Target, a lipocalin-like domain-containing protein from Maribacter (possibly a single domain of it): MRYLFPFLFVMLLGCTDDDLNGDVIIHDIIGKWQLEATKISPGGIVDWTFVDDGVVYEFSKDGTLQLSKWEGCKAPVNGTFAIGEERLYLRFLCNSELYEPVYLISFEESKLILGFLGCIEECSYRFKKID

Starting binder, a 64-residue minibinder: QSAEEELEEILEDYERSGDPEAARERYFRFLDKHSGSLSEEEIRELMREFPEFYREYLRRLAAQ

Predicted complex (target, then binder):
Amino acid sequence: MRYLFPFLFVMLLGCTDDDLNGDVIIHDIIGKWQLEATKISPGGIVDWTFVDDGVVYEFSKDGTLQLSKWEGCKAPVNGTFAIGEERLYLRFLCNSELYEPVYLISFEESKLILGFLGCIEECSYRFKKID
Amino acid sequence: QSAEEELEEILEDYERSGDPEAARERYFRFLDKHSGSLSEEEIRELMREFPEFYREYLRRLAAQ
Repeated sequence: MRYLFPFLFVMLLGCTDDDLNGDVIIHDIIGKWQLEATKISPGGIVDWTFVDDGVVYEFSKDGTLQLSKWEGCKAPVNGTFAIGEERLYLRFLCNSELYEPVYLISFEESKLILGFLGCIEECSYRFKKID
Repeated sequence: QSAEEELEEILEDYERSGDPEAARERYFRFLDKHSGSLSEEEIRELMREFPEFYREYLRRLAAQ
């Protein structure tokens, strides 16, 4: 059926302003960030749950990444990251296996927000800048 | 090994062994490893095969 074309055109126009945040996100992510809250939805709306002593992600200008911990891995975990089209791509080895998680990335009130793409519903992680 | 090949192995091993605990652990690692390679439809197919594992995975993520 054929009203699809007008909706697609409107949706495409709304999406054509890409990469405005790309360079800003790369510049803003450099440094150390500590997980302070999660929002993990099994379905429906949930609120942030505070995290004590959360994992620390460190993003360096040379594209390297360090995670203070990852379940089942020897700490610290070292790897690399890349950013494109509002997504954060991580790449690291854990027990000789390659891990490549992908997140939606955004900023909210100076907090780093990661949305894990392995979830059907919301799995969001809020990080505070440290140092 | 591709994400699709690993998923097929997980399903085949479960069908052969019938061991839900071993399948659960492989399912959790699979999701952690391959989030960028999986579509929403593929994740839903895993949920149909292992209906209780996804909610347990979410509880595991929330406990991190």

The site combined target strand residues, including I40, E97, Y99 and F116, with loop residues such as P42, W70, E100 and the stretch from L117 to E121. The binder faced it with helices 2, 3 and 4 and served as the first lead. Nothing here was measured; every structure and outcome is a prediction.

## Round 1: I43E and R44E

Where I43E and R44E were made, predicted affinity fell steeply. On helix 3, I43 had rested against target G118 and I120, and R44 also against I120. The variant could not be placed reliably on the target. Adjacent carboxylates were probably poor company for a hydrophobic side chain.

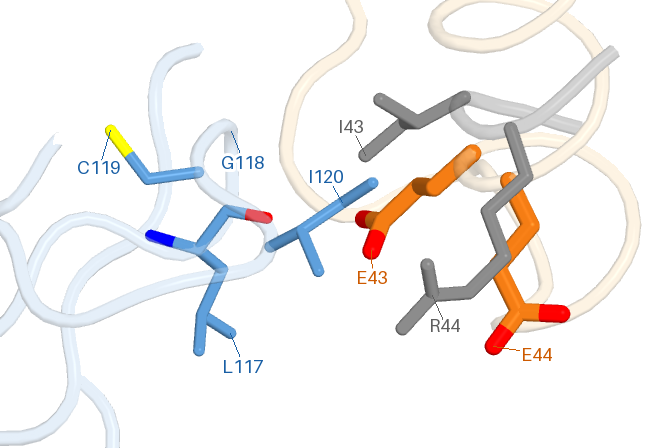
I43E and R44E near target G118 and I120, with old side chains gray, new ones orange and target residues blue. Only one of the repeated predictions is pictured each time, with dashes for its possible hydrogen bonds; the text counts only contacts that most of the models share.

## Round 2: K33E and L61K

With K33E and L61K, the binder was probably far looser than the current lead. K33, on helix 2, had formed a salt bridge with target E97, lain against Y99 and shared a backbone hydrogen bond with E100. L61, on helix 4, had covered target F116. No dependable pose emerged. Either like-charge repulsion at E97 or a charge against the F116 ring could have been responsible.

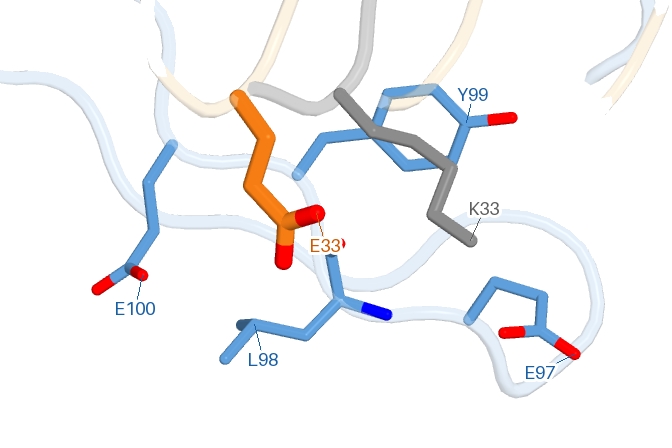
K33E with target E97, L98, Y99 and E100.

## Round 3: S35D and Q64M

S35D and Q64M yielded a looser predicted binder. S35 had hydrogen-bonded to the backbone of target V102 and contacted F116, whereas aspartate only grazed its surroundings, and binder Y57 also left F116. The terminal methionine reached target Y125, and binder E40, R44 and R48 gained contacts. Those gains apparently did not offset the losses around V102 and F116.

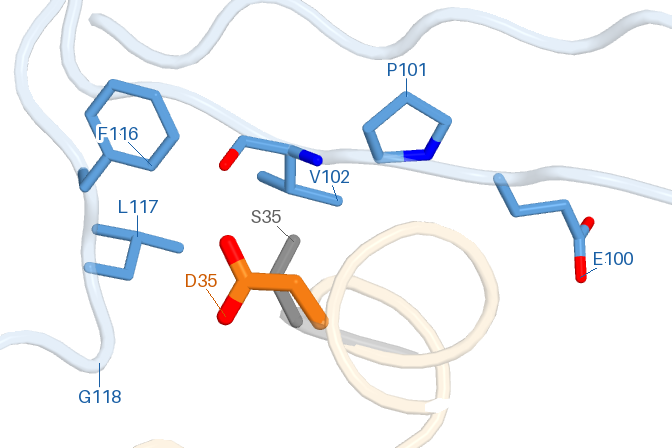
S35D near target E100, V102 and F116.

## Round 4: R55N and L58Y

Introduced into helix 4, R55N and L58Y compromised predicted affinity. Position 55 only brushed target P42 either way. L58 had sat against target I40 and P42; tyrosine left I40, spread across S41, P42, C119, E121 and C123, and hydrogen-bonded to the backbone of I120 and E121. Binder Y54 lost its hold on I120, suggesting that the new ring displaced a useful neighbour.

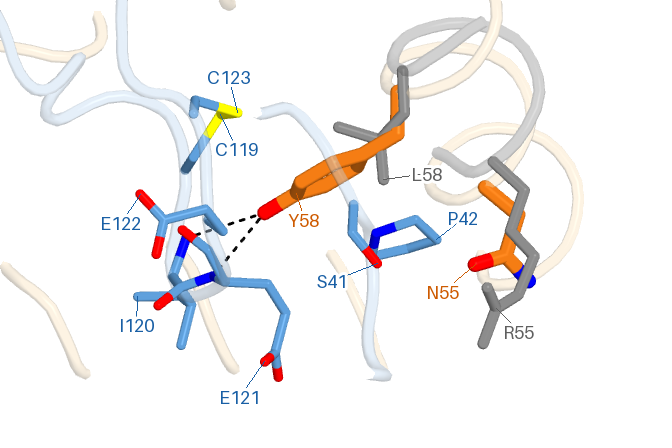
L58Y and R55N with target S41, P42 and the C119 to C123 stretch.

## Round 5: D32Y and G36I

Where D32Y and G36I were made, modelled affinity dropped sharply. On helix 2, D32 had leaned on target Y99, while G36 skimmed E100 and V102. The variant's placement was uncertain. Both replacements added bulk, and the helix may have lacked room for it.

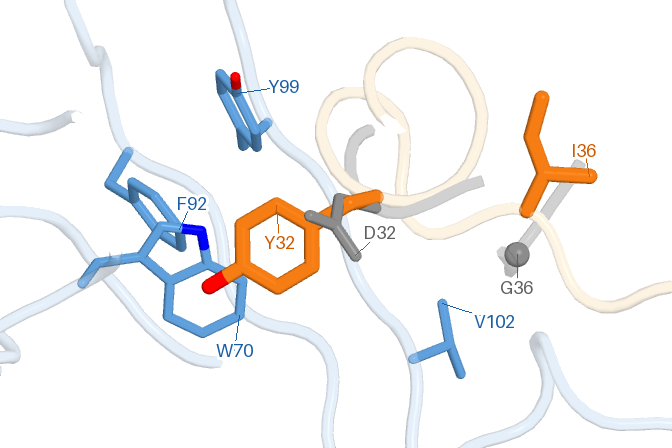
D32Y and G36I, laid onto the earlier design's pose, near target W70, Y99 and V102.

## Round 6: D32E and Y57E

D32E and Y57E left the binder probably much looser than the current lead. The pose shifted, and E32 added target W70, F116 and a backbone hydrogen bond with E100 to the old Y99 contact. Binder F28, G36 and M47 also gained contacts. However, E57 held nothing consistently where tyrosine had met F116, and binder S35 left that ring too. Losing the aromatic pairing may have outweighed the additions.

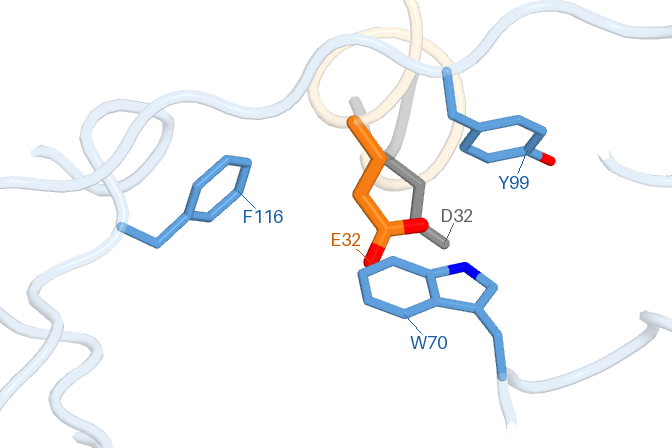
D32E with target W70, Y99 and F116.

## Round 7: R29F and D32N

R29F and D32N produced a much weaker predicted binder. R29 had only skirted target Y99, while D32 lay against it, and the variant had no trustworthy pose. Asparagine is close to aspartate in size, so bulk at position 32 was an unlikely cause. The lost charges or the new phenylalanine could have mattered, but the contacts did not settle it.

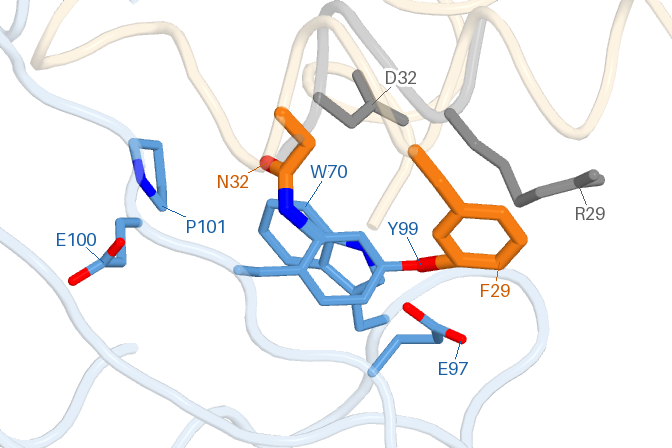
D32N and R29F near target W70, E97 and Y99.

## Round 8: R44D and A62V

Introduced together, R44D and A62V badly compromised predicted affinity. R44 had flanked target I120, and A62, on helix 4, had touched target I40. No reliable complex was obtained. Aspartate lacks arginine's long aliphatic stem, valine may have crowded I40, and both favor helices less than the residues they replaced.

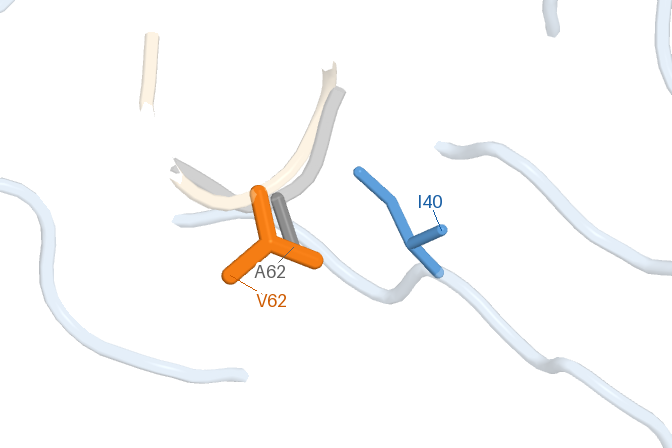
A62V beside target I40.

## Round 9: E40R and M47K

Where E40R and M47K were made on helix 3, predicted affinity climbed. Binder E40 had lacked a lasting contact, but arginine hydrogen-bonded to the backbone of target C119 and I120 and lay along the I120 side chain. K47 traded methionine's contact with I120 for a salt bridge to E121. Binder Y54 stopped packing against I120 but kept its backbone bond.

Long cationic side chains plausibly suited this loop's backbone carbonyls and acidic residue, although neither change was tested alone. Both were carried forward in the new lead.

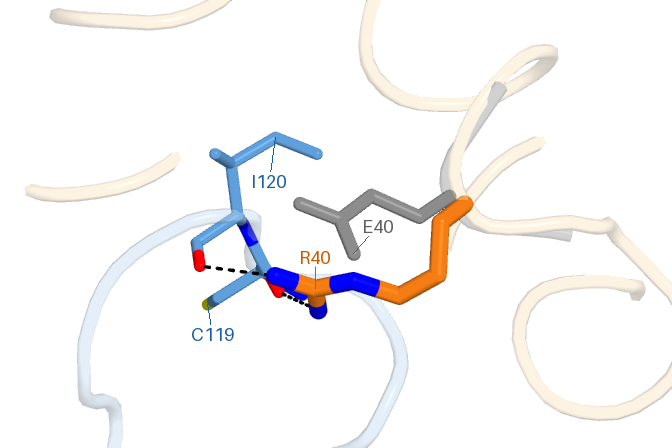
E40R with target C119 and I120.

## Round 10: D32F and S35L

With D32F and S35L, binding was probably far looser than in the current lead. There, D32 hydrogen-bonded to target W70 and nestled against W70 and Y99, while S35 touched F116. The variant found no convincing pose. Phenylalanine could not supply that hydrogen bond, and both larger side chains may have crowded the interface.

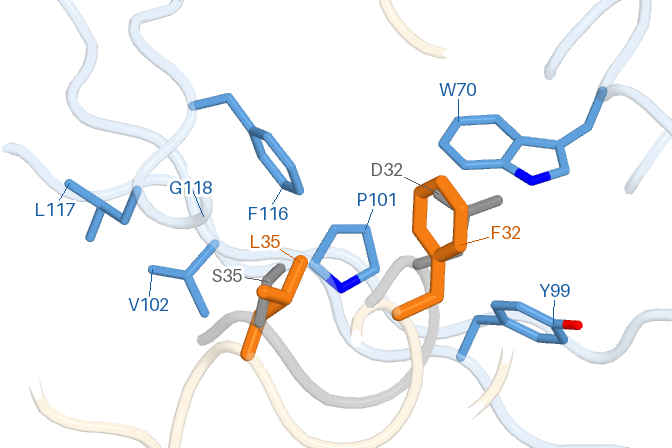
D32F and S35L near target W70, Y99, V102 and F116.

## Round 11: K33F and Y54W

K33F and Y54W made for a much looser predicted binder, with no dependable placement. Phenylalanine removed the charge that had paired with target E97. Tryptophan removed the hydroxyl that had probably provided Y54's hydrogen bond to the target I120 backbone. Either loss could have accounted for the result.

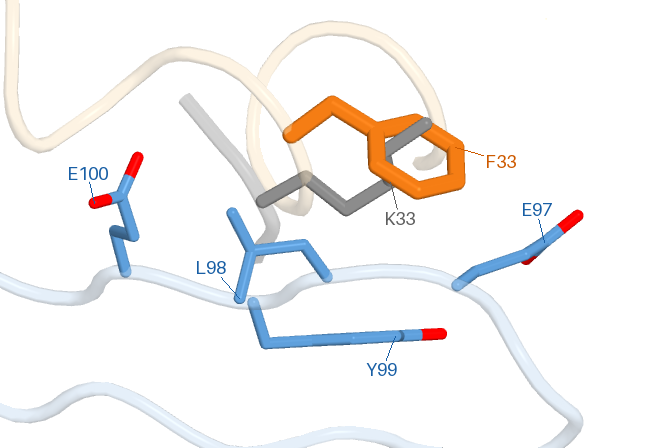
K33F with target E97, L98, Y99 and E100.

## Round 12: L31W and R44V

Introduced into the lead, L31W and R44V greatly reduced modelled affinity. L31, on helix 2, had made only glancing contact with target F116 and G118, and R44 had lain against I120. The variant's pose was unresolved. Tryptophan may have been too large. Valine, like the acids tried earlier at position 44, may have lacked arginine's reach or positive charge.

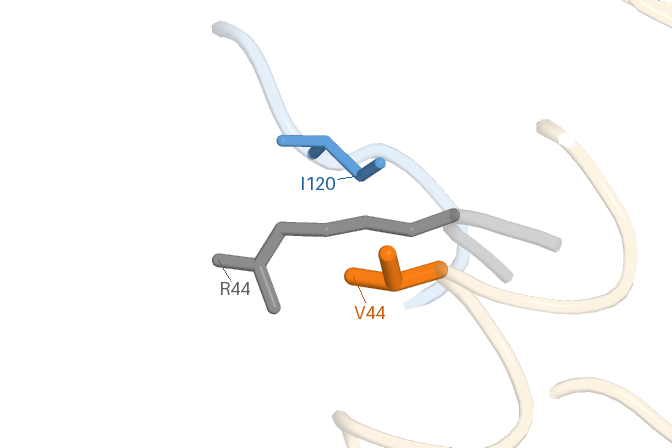
R44V beside target I120.

## Round 13: L31Q and L58Q

Where L31Q and L58Q were made, predicted affinity slipped. Position 31 remained marginal. Q58 exchanged nonpolar contact with target I40 and P42 for hydrogen bonds to the S41 backbone and to E121. The pose shifted: binder Y54 engaged E121, but S35 left F116 and R40 lost its bond to C119. As with tyrosine at position 58, new hydrogen bonds seemed a poor trade for leucine's fit.

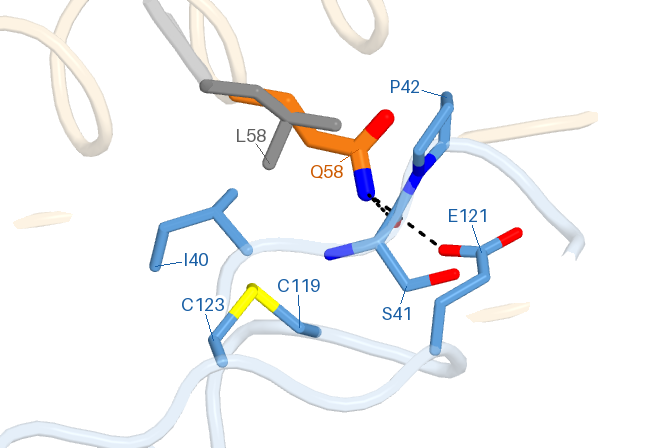
L58Q with target I40, S41, P42 and E121.

## Round 14: R26K and L31M

R26K and L31M gave a binder that was probably tighter than the current lead. Position 26, on helix 2, had no persistent target contact before or after. M31 settled against target G118, which leucine had only brushed, while binder S35 lost its packing against F116.

Flexible, unbranched methionine plausibly fitted the space beside the glycine, although a contribution from K26 could not be excluded. Both changes were carried forward in the new lead.

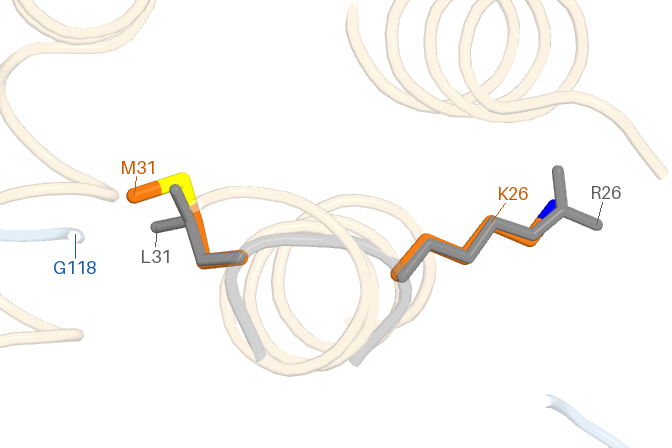
L31M and R26K, with target G118.

## Round 15: I43Y and R60K

I43Y and R60K resulted in weaker predicted binding. Y43 kept target G118 but swapped I120 for L117. On helix 4, K60 formed a salt bridge with target E71, which arginine had simply rested against. Binder R29, M31 and S35 gained contacts, while D32 lost its hydrogen bond to target W70. That loss and the reduced cover on I120 may have outweighed the gains.

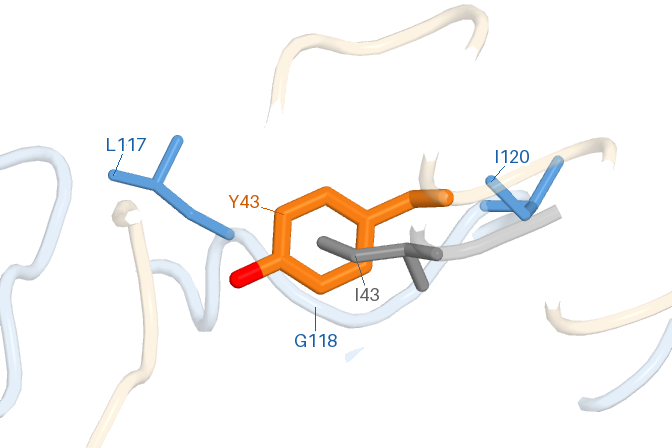
I43Y with target L117, G118 and I120.

## Round 16: K33R and S35N

Introduced into helix 2, K33R and S35N severely compromised predicted affinity. R33 stayed on target Y99 and engaged L98, including its backbone, but gave up lysine's salt bridge to E97 and the backbone bond with E100. N35 did more than serine had, bonding to the target V102 backbone and contacting F116 and L117. Binder D32 again lost its bond to W70. Positive charge alone apparently did not preserve the geometry around position 33.

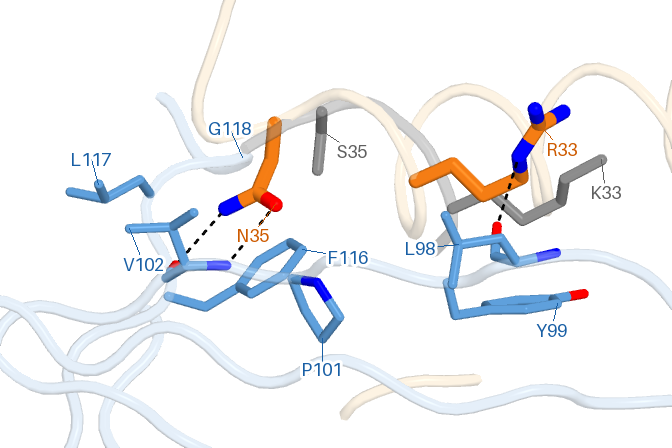
K33R and S35N with target L98, Y99, V102 and F116.

## Round 17: Y54K and L61F

Where Y54K and L61F were made, computed affinity plunged. Y54 had hydrogen-bonded to target E121 and the I120 backbone, and L61 had lain against F116. The variant could not be positioned with confidence. Lysine may not have reproduced the rigidly held tyrosine hydroxyl, and phenylalanine may have fitted F116 less well than leucine.

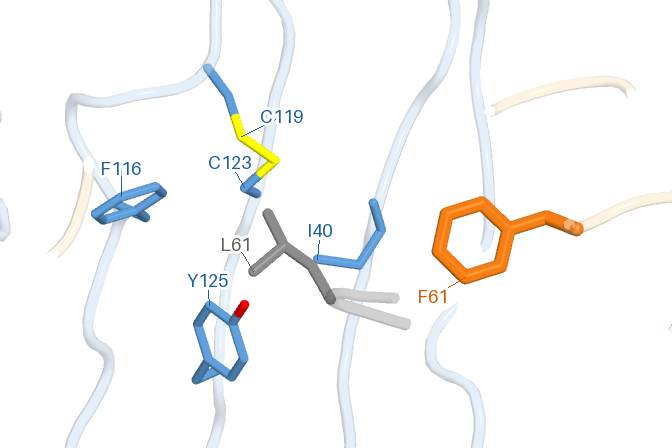
L61F, laid onto the earlier design's pose, near target I40, F116 and Y125.

## The final design

The best design was the round 14 lead, carrying R26K, L31M, E40R and M47K. It had a confidently modelled interface and was predicted to bind far better than the start.

Final sequence: QSAEEELEEILEDYERSGDPEAAREKYFRFMDKHSGSLSREEIRELKREFPEFYREYLRRLAAQ

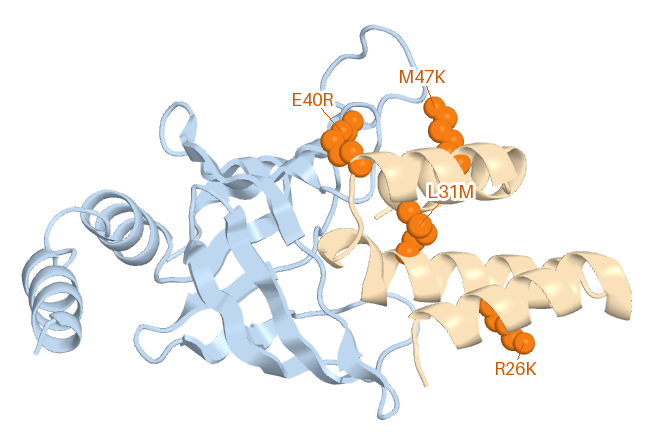
The final complex, with the target pale blue, the binder pale orange and side chains that differ from the start as orange spheres.

Because changes came in pairs, the preferences at single positions are inferences. At the target's G118 to E121 loop, the predictions favored a combination of nonpolar cover and polar contacts. Binder M31 and I43 met G118, while I43 and the long R40 and R44 side chains surrounded I120. R40 and Y54 bonded to the loop's backbone, and K47 and Y54 engaged E121.

On helix 2, the predictions favored aspartate at 32 against target W70 and Y99, lysine at 33 for E97, and small residues at 35 and 36. On helix 4, they favored Y57 and L61 against target F116, L58 and a small A62 against I40, and R60 beside E71.

The predictions argued against acids at binder positions 43 and 44, charges facing F116, added bulk at 32, 35 or 36, and polar replacements for L58. Even conservative swaps at 32 and 33 belonged to variants that fared poorly, and extra contacts tended not to pay when they displaced those already holding target W70, E97, F116 or I120.